The target is a DUF892 family protein from Methylobacterium: MLEQALKHLQYAMILRDCAAQSRDPAARQLFTTVASLHEMRGRALIGRLRARAPAAPRPAERRPWRFGRSAPR

The starting antibody Fv, with its heavy chain (HC) and light chain (LC) each numbered sequentially, is: VH: QVQLVQSGAEVKKPGASVKVSCKAFGYTFTDYFIHWVRQAPGQGLEWVGWILVVAGLTNYAQKFQGRVTMTRDTSISTAYMELSRLRSDDTAVYYCARSSRYSPALDIWGQGTMVTVSS VL: DIQMTQSPSSVSASVGDRVTIACRASESIDDGLNWYQQRPGKAPQLLIYAASNLQSGVPSRFSGSGSGTDFTLTINSLQPEDFATYYCQQDDRTPWTFGGGTKLEIK

Folding the sequences together gives this model.
Amino acid sequence: MLEQALKHLQYAMILRDCAAQSRDPAARQLFTTVASLHEMRGRALIGRLRARAPAAPRPAERRPWRFGRSAPR
Amino acid sequence: QVQLVQSGAEVKKPGASVKVSCKAFGYTFTDYFIHWVRQAPGQGLEWVGWILVVAGLTNYAQKFQGRVTMTRDTSISTAYMELSRLRSDDTAVYYCARSSRYSPALDIWGQGTMVTVSS
Amino acid sequence: DIQMTQSPSSVSASVGDRVTIACRASESIDDGLNWYQQRPGKAPQLLIYAASNLQSGVPSRFSGSGSGTDFTLTINSLQPEDFATYYCQQDDRTPWTFGGGTKLEIK
Repeated sequence: MLEQALKHLQYAMILRDCAAQSRDPAARQLFTTVASLHEMRGRALIGRLRARAPAAPRPAERRPWRFGRSAPR
Repeated sequence: QVQLVQSGAEVKKPGASVKVSCKAFGYTFTDYFIHWVRQAPGQGLEWVGWILVVAGLTNYAQKFQGRVTMTRDTSISTAYMELSRLRSDDTAVYYCARSSRYSPALDIWGQGTMVTVSS
Repeated sequence: DIQMTQSPSSVSASVGDRVTIACRASESIDDGLNWYQQRPGKAPQLLIYAASNLQSGVPSRFSGSGSGTDFTLTINSLQPEDFATYYCQQDDRTPWTFGGGTKLEIK
């Protein structure tokens, strides 16, 4: 899911670059429209990942192994 | 080196469909557009459309809209063109060719695929 | 659609000759004009892009000029391998369109 979100955002960036290089107004509109769709999809997927995750600041700050591995504690 | 290699010749009856493949070698396939250009026997060149490989986004010449589908499989660096409801005037050599995102010129061409449509 | 009119449709010339081929666009395409060479039974090959830029690996006897609507391909000192068909093509607006071709034959 994160991999898909990052690909959508990458495609949006590439498509906006294609729009900037194109002199054809119809092609520019096509690239811009599809870039916006990919950007929306990428942001929506990131929003779903945030809604599923606990309120953790960063994955590296979490120590799930302490409770799963060393917590016969 | 850098090359595009196309599938072999096809003979079809009117009303059928044909799917031509174009495999890329020696460059990053997803950085380029793939265009399809056809040439009827003894005639000039006619642009069919392009696919932006990374996104799968297509743009077709209006005369082919509704009959042509361009796709790609990035895992095997291969582009495809499918033309449906074939008629005798679709008889042509079909070329794939690439362009960069920065220059629309067609700098590398496949060897061509002859598609013959006859009763 | 932008129509590309090529002239002449054919030309006979000798090795060593200078040949010019004209291409006219029905509307201004700025410098969005490419030239291709097609030898019999072969795929086209890019010669000139953006009206005047020589593609890598193409001999310097080929040159392109023009902008707007009128373009010229020039071949100085023809060689035996230059006997082929030449196409101009605009890439300024979709659909991309080609000229009708100029067949260059040995005299």

All structures and binding outcomes here come from prediction, and none has been measured.

Step 1 tests LC R93→Y in CDR-L3. Carrying this mutation, the Fv is predicted to be a weaker binder than the starting design. The arginine rests against target D24, whereas the tyrosine variant cannot be placed reliably on the target. A positive side chain plausibly suits this acidic loop residue better than a neutral aromatic ring does. The starting design remains the incumbent, the best design so far and the parent of the next variant.

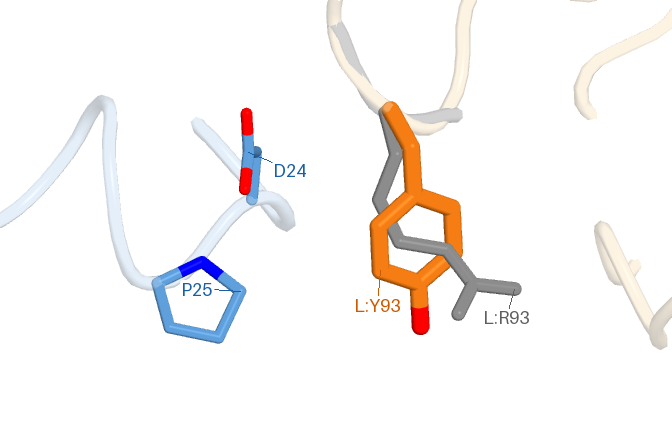
LC R93→Y is overlaid on the incumbent's pose, with the old side chain in gray, the new one in orange, and target D24 and P25 in blue. Throughout, dashed lines are the polar contacts of just the one model drawn; some don't hold up in repeat predictions, and the text doesn't count them.

Step 2 is HC W50→V in CDR-H2. The predicted outcome is a loss of affinity. The tryptophan packs against F31, an aromatic residue on a target helix, and with valine no dependable binding geometry emerges. Valine is hydrophobic but much smaller, so it probably cannot span the distance to the target ring.

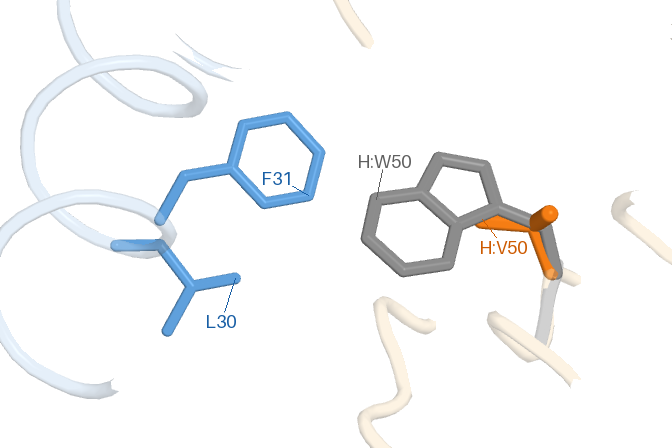
HC W50→V is superimposed on the incumbent's pose beside target L30 and F31.

Step 3 tries HC W50→L, and this variant is expected to bind the target worse. Leucine reaches further than valine, yet the complex is again too uncertain to show whether the contact with target F31 survives. Together, the two mutations suggest that hydrophobicity alone is insufficient and that the broad, flat indole ring matters. HC W50 is retained.

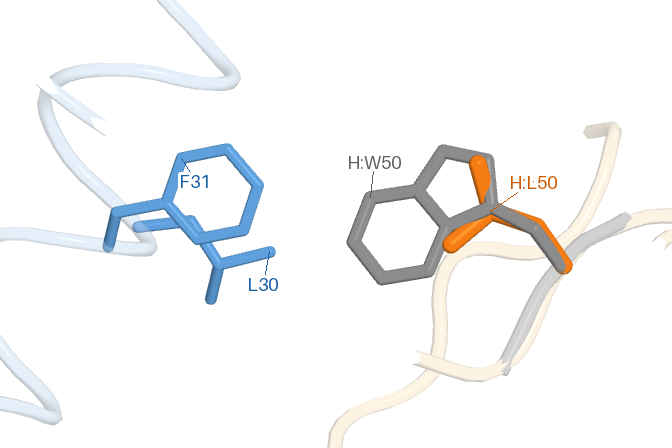
HC W50→L is laid onto the incumbent's pose, with target L30 and F31 drawn.

In step 4, for the HC R101→G variant, the interface with the target is predicted to be weaker. This CDR-H3 arginine lies against I14 and C18 on a target helix, illustrating that a long charged side chain can also supply packing surface. The glycine variant has no well-defined pose. Removing the side chain and making the loop more flexible could both contribute.

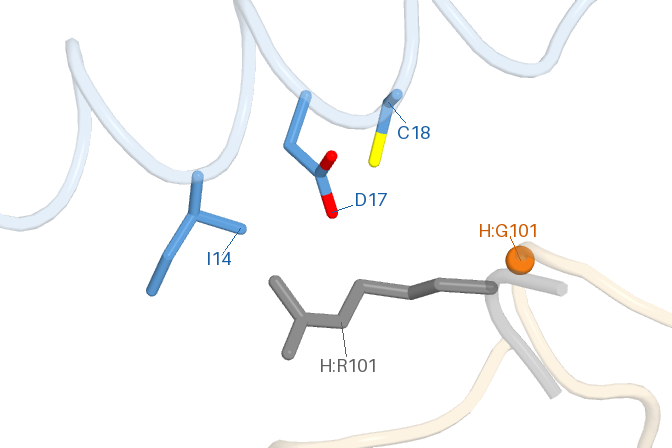
HC R101→G is overlaid on the incumbent's pose near target I14, D17 and C18.

Carrying HC R101→N in step 5, the Fv is expected to bind less tightly than the incumbent. Asparagine provides a side chain where glycine has none, but the model still cannot position the binder with confidence. A short polar amide appears to be a poor substitute for the long arginine chain against the nonpolar target residues I14 and C18.

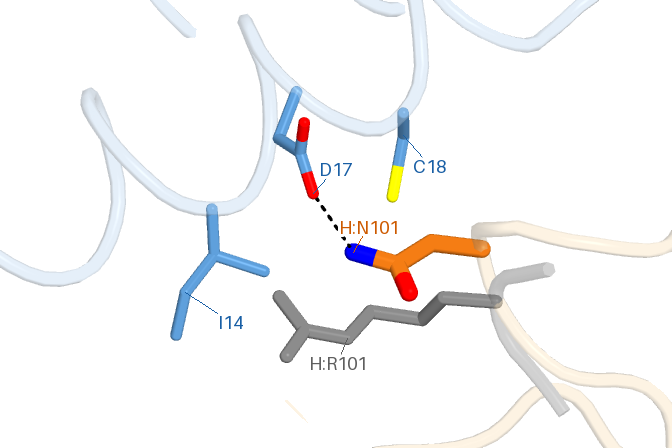
HC R101→N is shown with target I14, D17 and C18.

Step 6 is HC Y102→K, at the next position in CDR-H3. The predicted outcome is a gain of affinity. The tyrosine packs against target Q21, while the lysine only grazes it, so direct contact does not explain the improvement. A flexible, positive side chain may suit this polar area near target D17, although no salt bridge to the lysine is seen. The mutation is carried forward in the new incumbent.

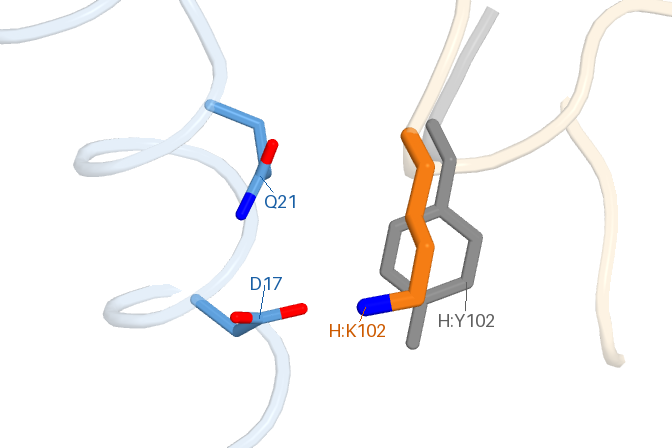
HC Y102→K appears alongside target D17 and Q21.

Step 7 introduces HC L57→I in CDR-H2, and the variant is expected to bind the target worse. Leucine sits against a hydrophobic patch formed by target L30, F31 and V34. Isoleucine keeps target V34 and reaches L15 but gives up L30 and F31, and the salt bridge from LC D30 to target R23 also disappears. Because the two side chains are isomers, the result points to shape: branching next to the backbone seems to fit this patch less well.

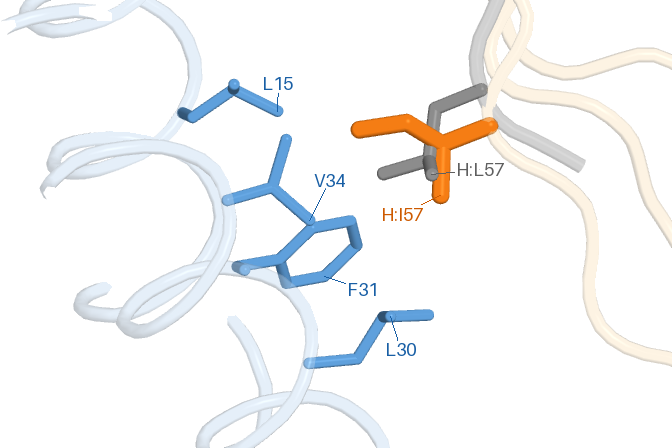
HC L57→I is drawn among target L15, L30, F31 and V34.

For the HC V54→L variant of step 8, the modelled interface binds less well. In the incumbent, this CDR-H2 valine contacts target Y11 and I14 and makes a backbone hydrogen bond to Y11. Leucine keeps only the packing against Y11. The larger side chain thus engages less of the target helix, and the loss of the I14 contact is a plausible part of the cost.

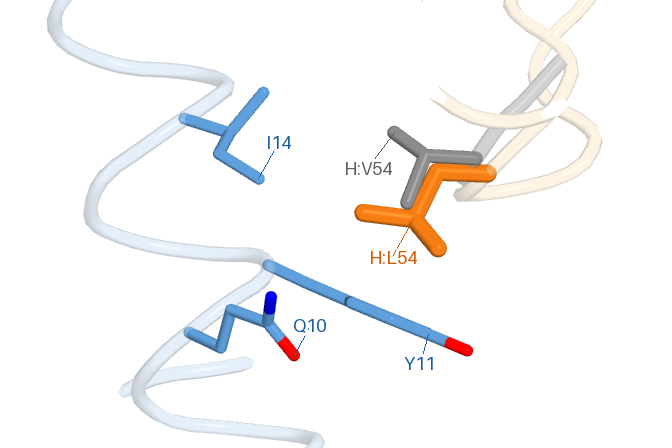
HC V54→L is shown next to target Q10, Y11 and I14.

Carrying LC R93→M in step 9, the Fv is predicted to be a far weaker binder than the incumbent. The arginine contacts target D24, and with methionine no trustworthy arrangement of the complex is found. Methionine preserves much of the length and flexibility of arginine but lacks its charged, hydrogen-bonding tip. As with tyrosine, a largely nonpolar replacement seems ill suited to a place beside an aspartate.

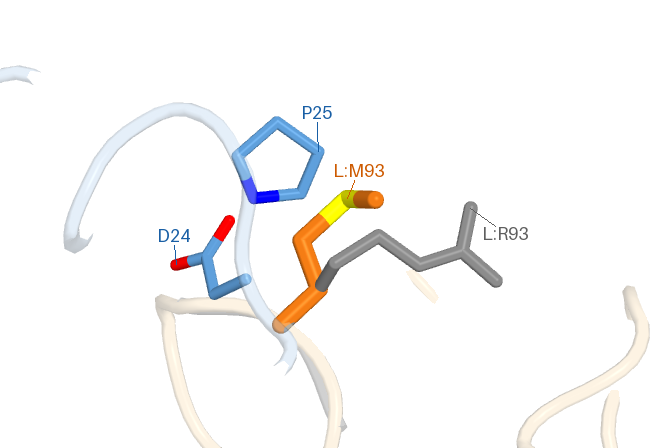
LC R93→M is superimposed on the incumbent's pose near target D24 and P25.

Step 10 is HC L52→P in CDR-H2. The predicted outcome is a large loss of affinity. The leucine makes only marginal contact with target L15 and C18, yet the proline variant has no reliable pose. So light a contact is unlikely to account for so large an effect. Proline restricts the backbone and removes an amide hydrogen, which may distort the loop that presents HC V54 and HC L57.

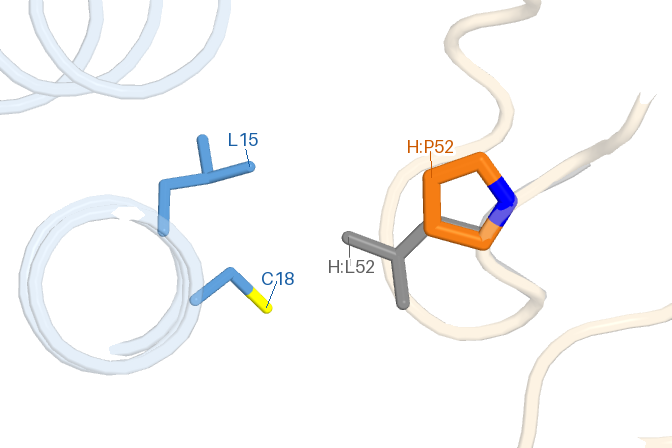
HC L52→P is laid onto the incumbent's pose beside target L15 and C18.

Step 11 tests HC V54→D, and this variant is computed to bind the target worse. Valine lies against target Y11 and I14, whereas the aspartate variant is placed too uncertainly for its contacts to be read. A carboxylate is costly to withdraw from water, and this mostly nonpolar surface probably offers it little compensation.

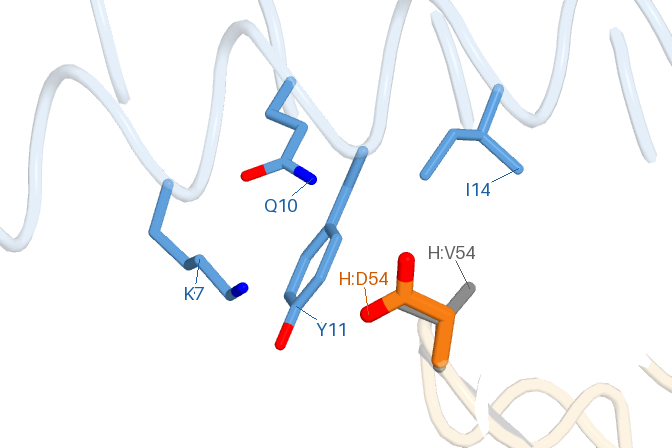
HC V54→D appears with target K7, Q10, Y11 and I14.

In step 12, for the HC L52→F variant, binding at the interface is predicted to weaken. Phenylalanine packs against target I14, L15 and C18, where leucine only brushes L15 and C18. Elsewhere, however, LC D30 loses its salt bridge to target R23 and LC R93 loses contact with target D24. The bulkier ring may shift the Fv so that local packing grows at the expense of the light chain. HC L52 stays.

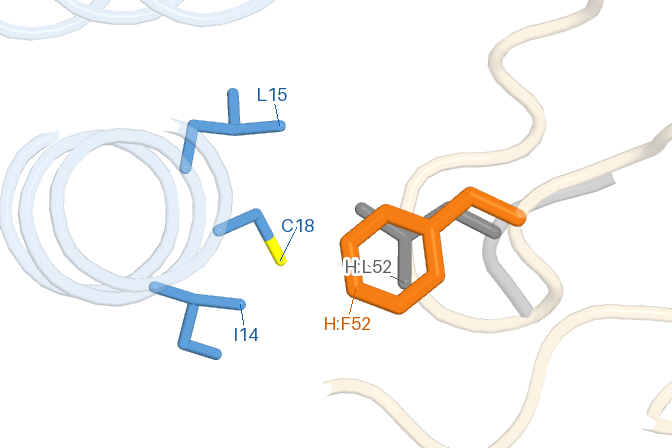
HC L52→F is drawn with target I14, L15 and C18.

Carrying LC R93→E in step 13, the Fv is predicted to be a weaker binder than the incumbent. Glutamate scarcely reaches target D24, against which the arginine packs. LC T94 gains packing against that aspartate, while the bridge from LC D30 to target R23 is lost. Repulsion between carboxylates is a reasonable inference, and all three replacements remove the positive charge. Charge alone does not explain why neutral methionine fares worse than glutamate.

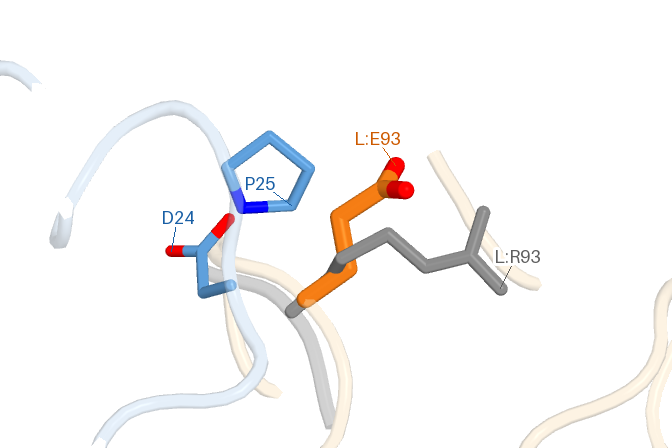
LC R93→E is shown beside target D24 and P25.

Step 14 is LC D31→P in CDR-L1. The predicted outcome is a gain of affinity. The aspartate forms a salt bridge with target R23, which the proline hardly contacts, and the neighboring bridge from LC D30 is lost as well. These contact changes do not account for the gain. Proline may steady the loop in a useful conformation, but that is conjecture. The mutation joins HC Y102→K in the incumbent.

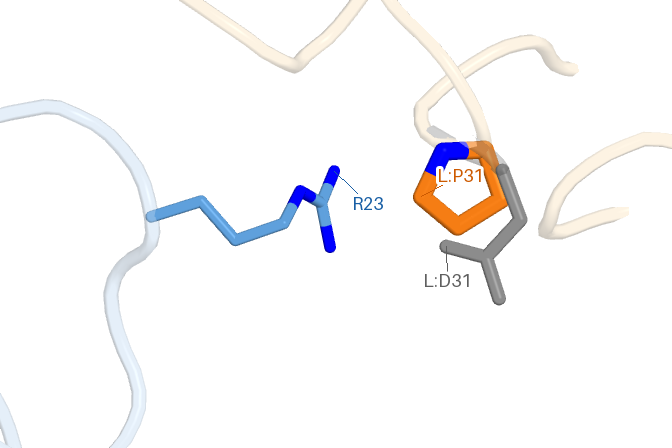
LC D31→P is displayed with target R23.

Step 15 places LC T94→K in CDR-L3, and the variant is expected to bind the target much worse. The threonine is tied to target D24 by both backbone and side-chain hydrogen bonding, and the lysine variant yields no credible pose. Although a positive charge might seem attractive near an aspartate, the position appears to depend on the precise geometry of a short hydroxyl side chain.

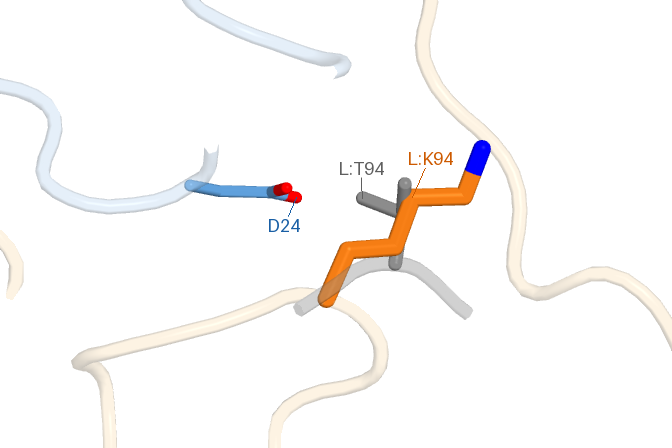
LC T94→K is drawn next to target D24.

For the HC V54→M variant of step 16, the interface is predicted to bind about as well as that of the incumbent. Methionine keeps the packing against target Y11 and I14 but loses the backbone hydrogen bond to Y11. Meanwhile, HC F33 and HC L52 gain packing against target C18, and HC R101 forms a salt bridge with target D17. These changes may offset one another, and keeping I14 in reach may be what separates methionine from leucine. The incumbent keeps its valine.

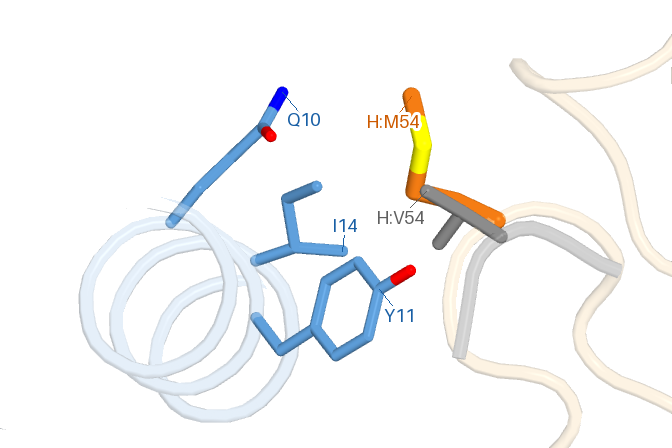
HC V54→M appears beside target Q10, Y11 and I14.

Step 17 repeats HC R101→G, now in the presence of HC K102 and LC P31. Carrying it, the Fv is expected to be a much weaker binder than the incumbent. The arginine still lies against target I14 and C18, and the glycine variant again cannot be positioned reliably. The adjacent lysine does not appear to compensate, which suggests that HC R101 supplies more than a positive charge in the loop.

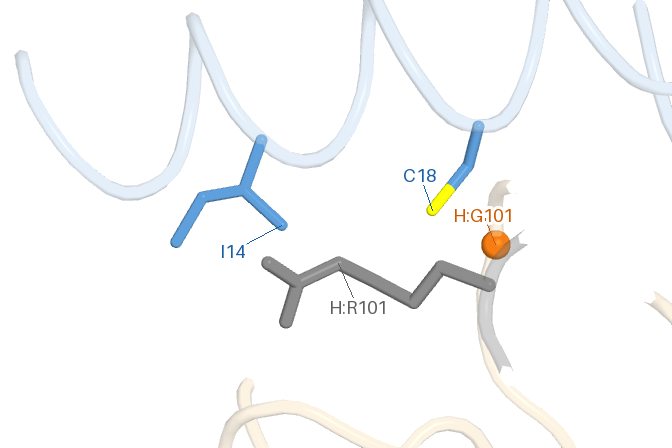
HC R101→G is shown with target I14 and C18.

Step 18 is HC A55→V in CDR-H2. The predicted outcome is a gain of affinity. Alanine contacts target Y11, and valine keeps that contact while extending to target L15. The neighboring HC V54 stops packing against Y11 but retains its backbone hydrogen bond there and its contact with target I14. The added methyl groups probably cover the hydrophobic face of the helix more fully, and the mutation is kept.

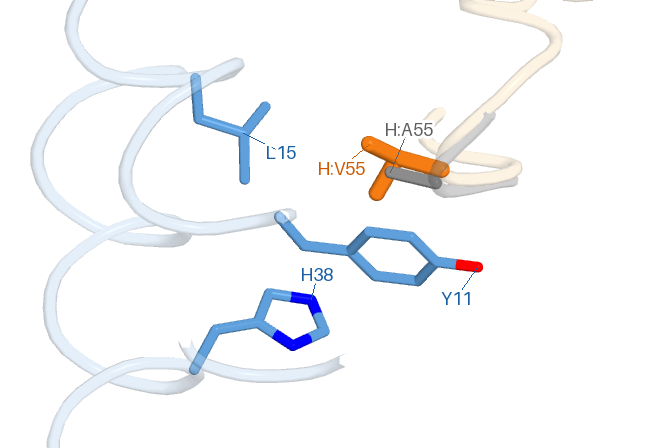
HC A55→V is drawn with target Y11, L15 and H38.

The best design overall combines HC Y102→K, LC D31→P and HC A55→V. It is predicted to bind far better than the starting design, although confidence in its modelled interface is moderate.

Its sequence is: VH: QVQLVQSGAEVKKPGASVKVSCKAFGYTFTDYFIHWVRQAPGQGLEWVGWILVVVGLTNYAQKFQGRVTMTRDTSISTAYMELSRLRSDDTAVYYCARSSRKSPALDIWGQGTMVTVSS VL: DIQMTQSPSSVSASVGDRVTIACRASESIDPGLNWYQQRPGKAPQLLIYAASNLQSGVPSRFSGSGSGTDFTLTINSLQPEDFATYYCQQDDRTPWTFGGGTKLEIK

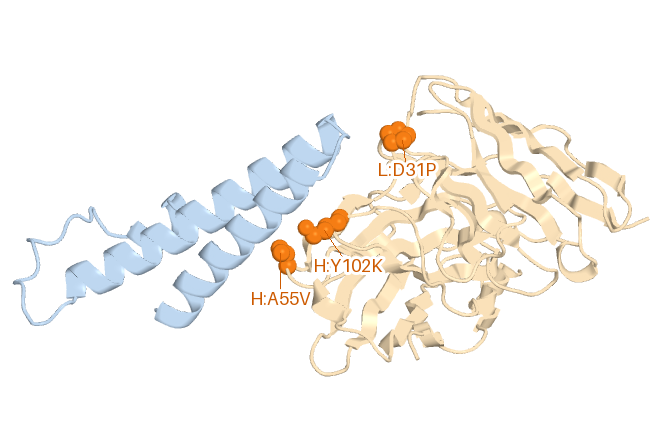
The whole final complex is shown with the target in pale blue, the binder in pale orange, and the side chains that differ from the start as orange spheres.

Against this target, the predictions favor a heavy chain that covers the hydrophobic helical surface with closely fitting side chains. Aromatic HC F33 and HC W50 meet target F31, HC L57 spans target L30, F31 and V34, and HC N59 also contacts L30, though HC F33 and HC N59 are untested. Target Y11, I14 and L15 are well served by valines at HC 54 and 55, with methionine comparable at 54. Target I14 and C18 favor the long side chain of HC R101, while HC 102 does better as lysine than as tyrosine.

At the target loop, the predictions favor polar partners from CDR-L3: acidic LC D92 pairing with target R23, and basic LC R93 and hydrogen-bonding LC T94 engaging target D24. The CDR-L1 salt bridges appear dispensable when LC 31 is proline. The models disfavor smaller residues at HC 50 or 101, proline or phenylalanine at HC 52, leucine or aspartate at HC 54, isoleucine at HC 57, and every replacement tried at LC 93 and 94.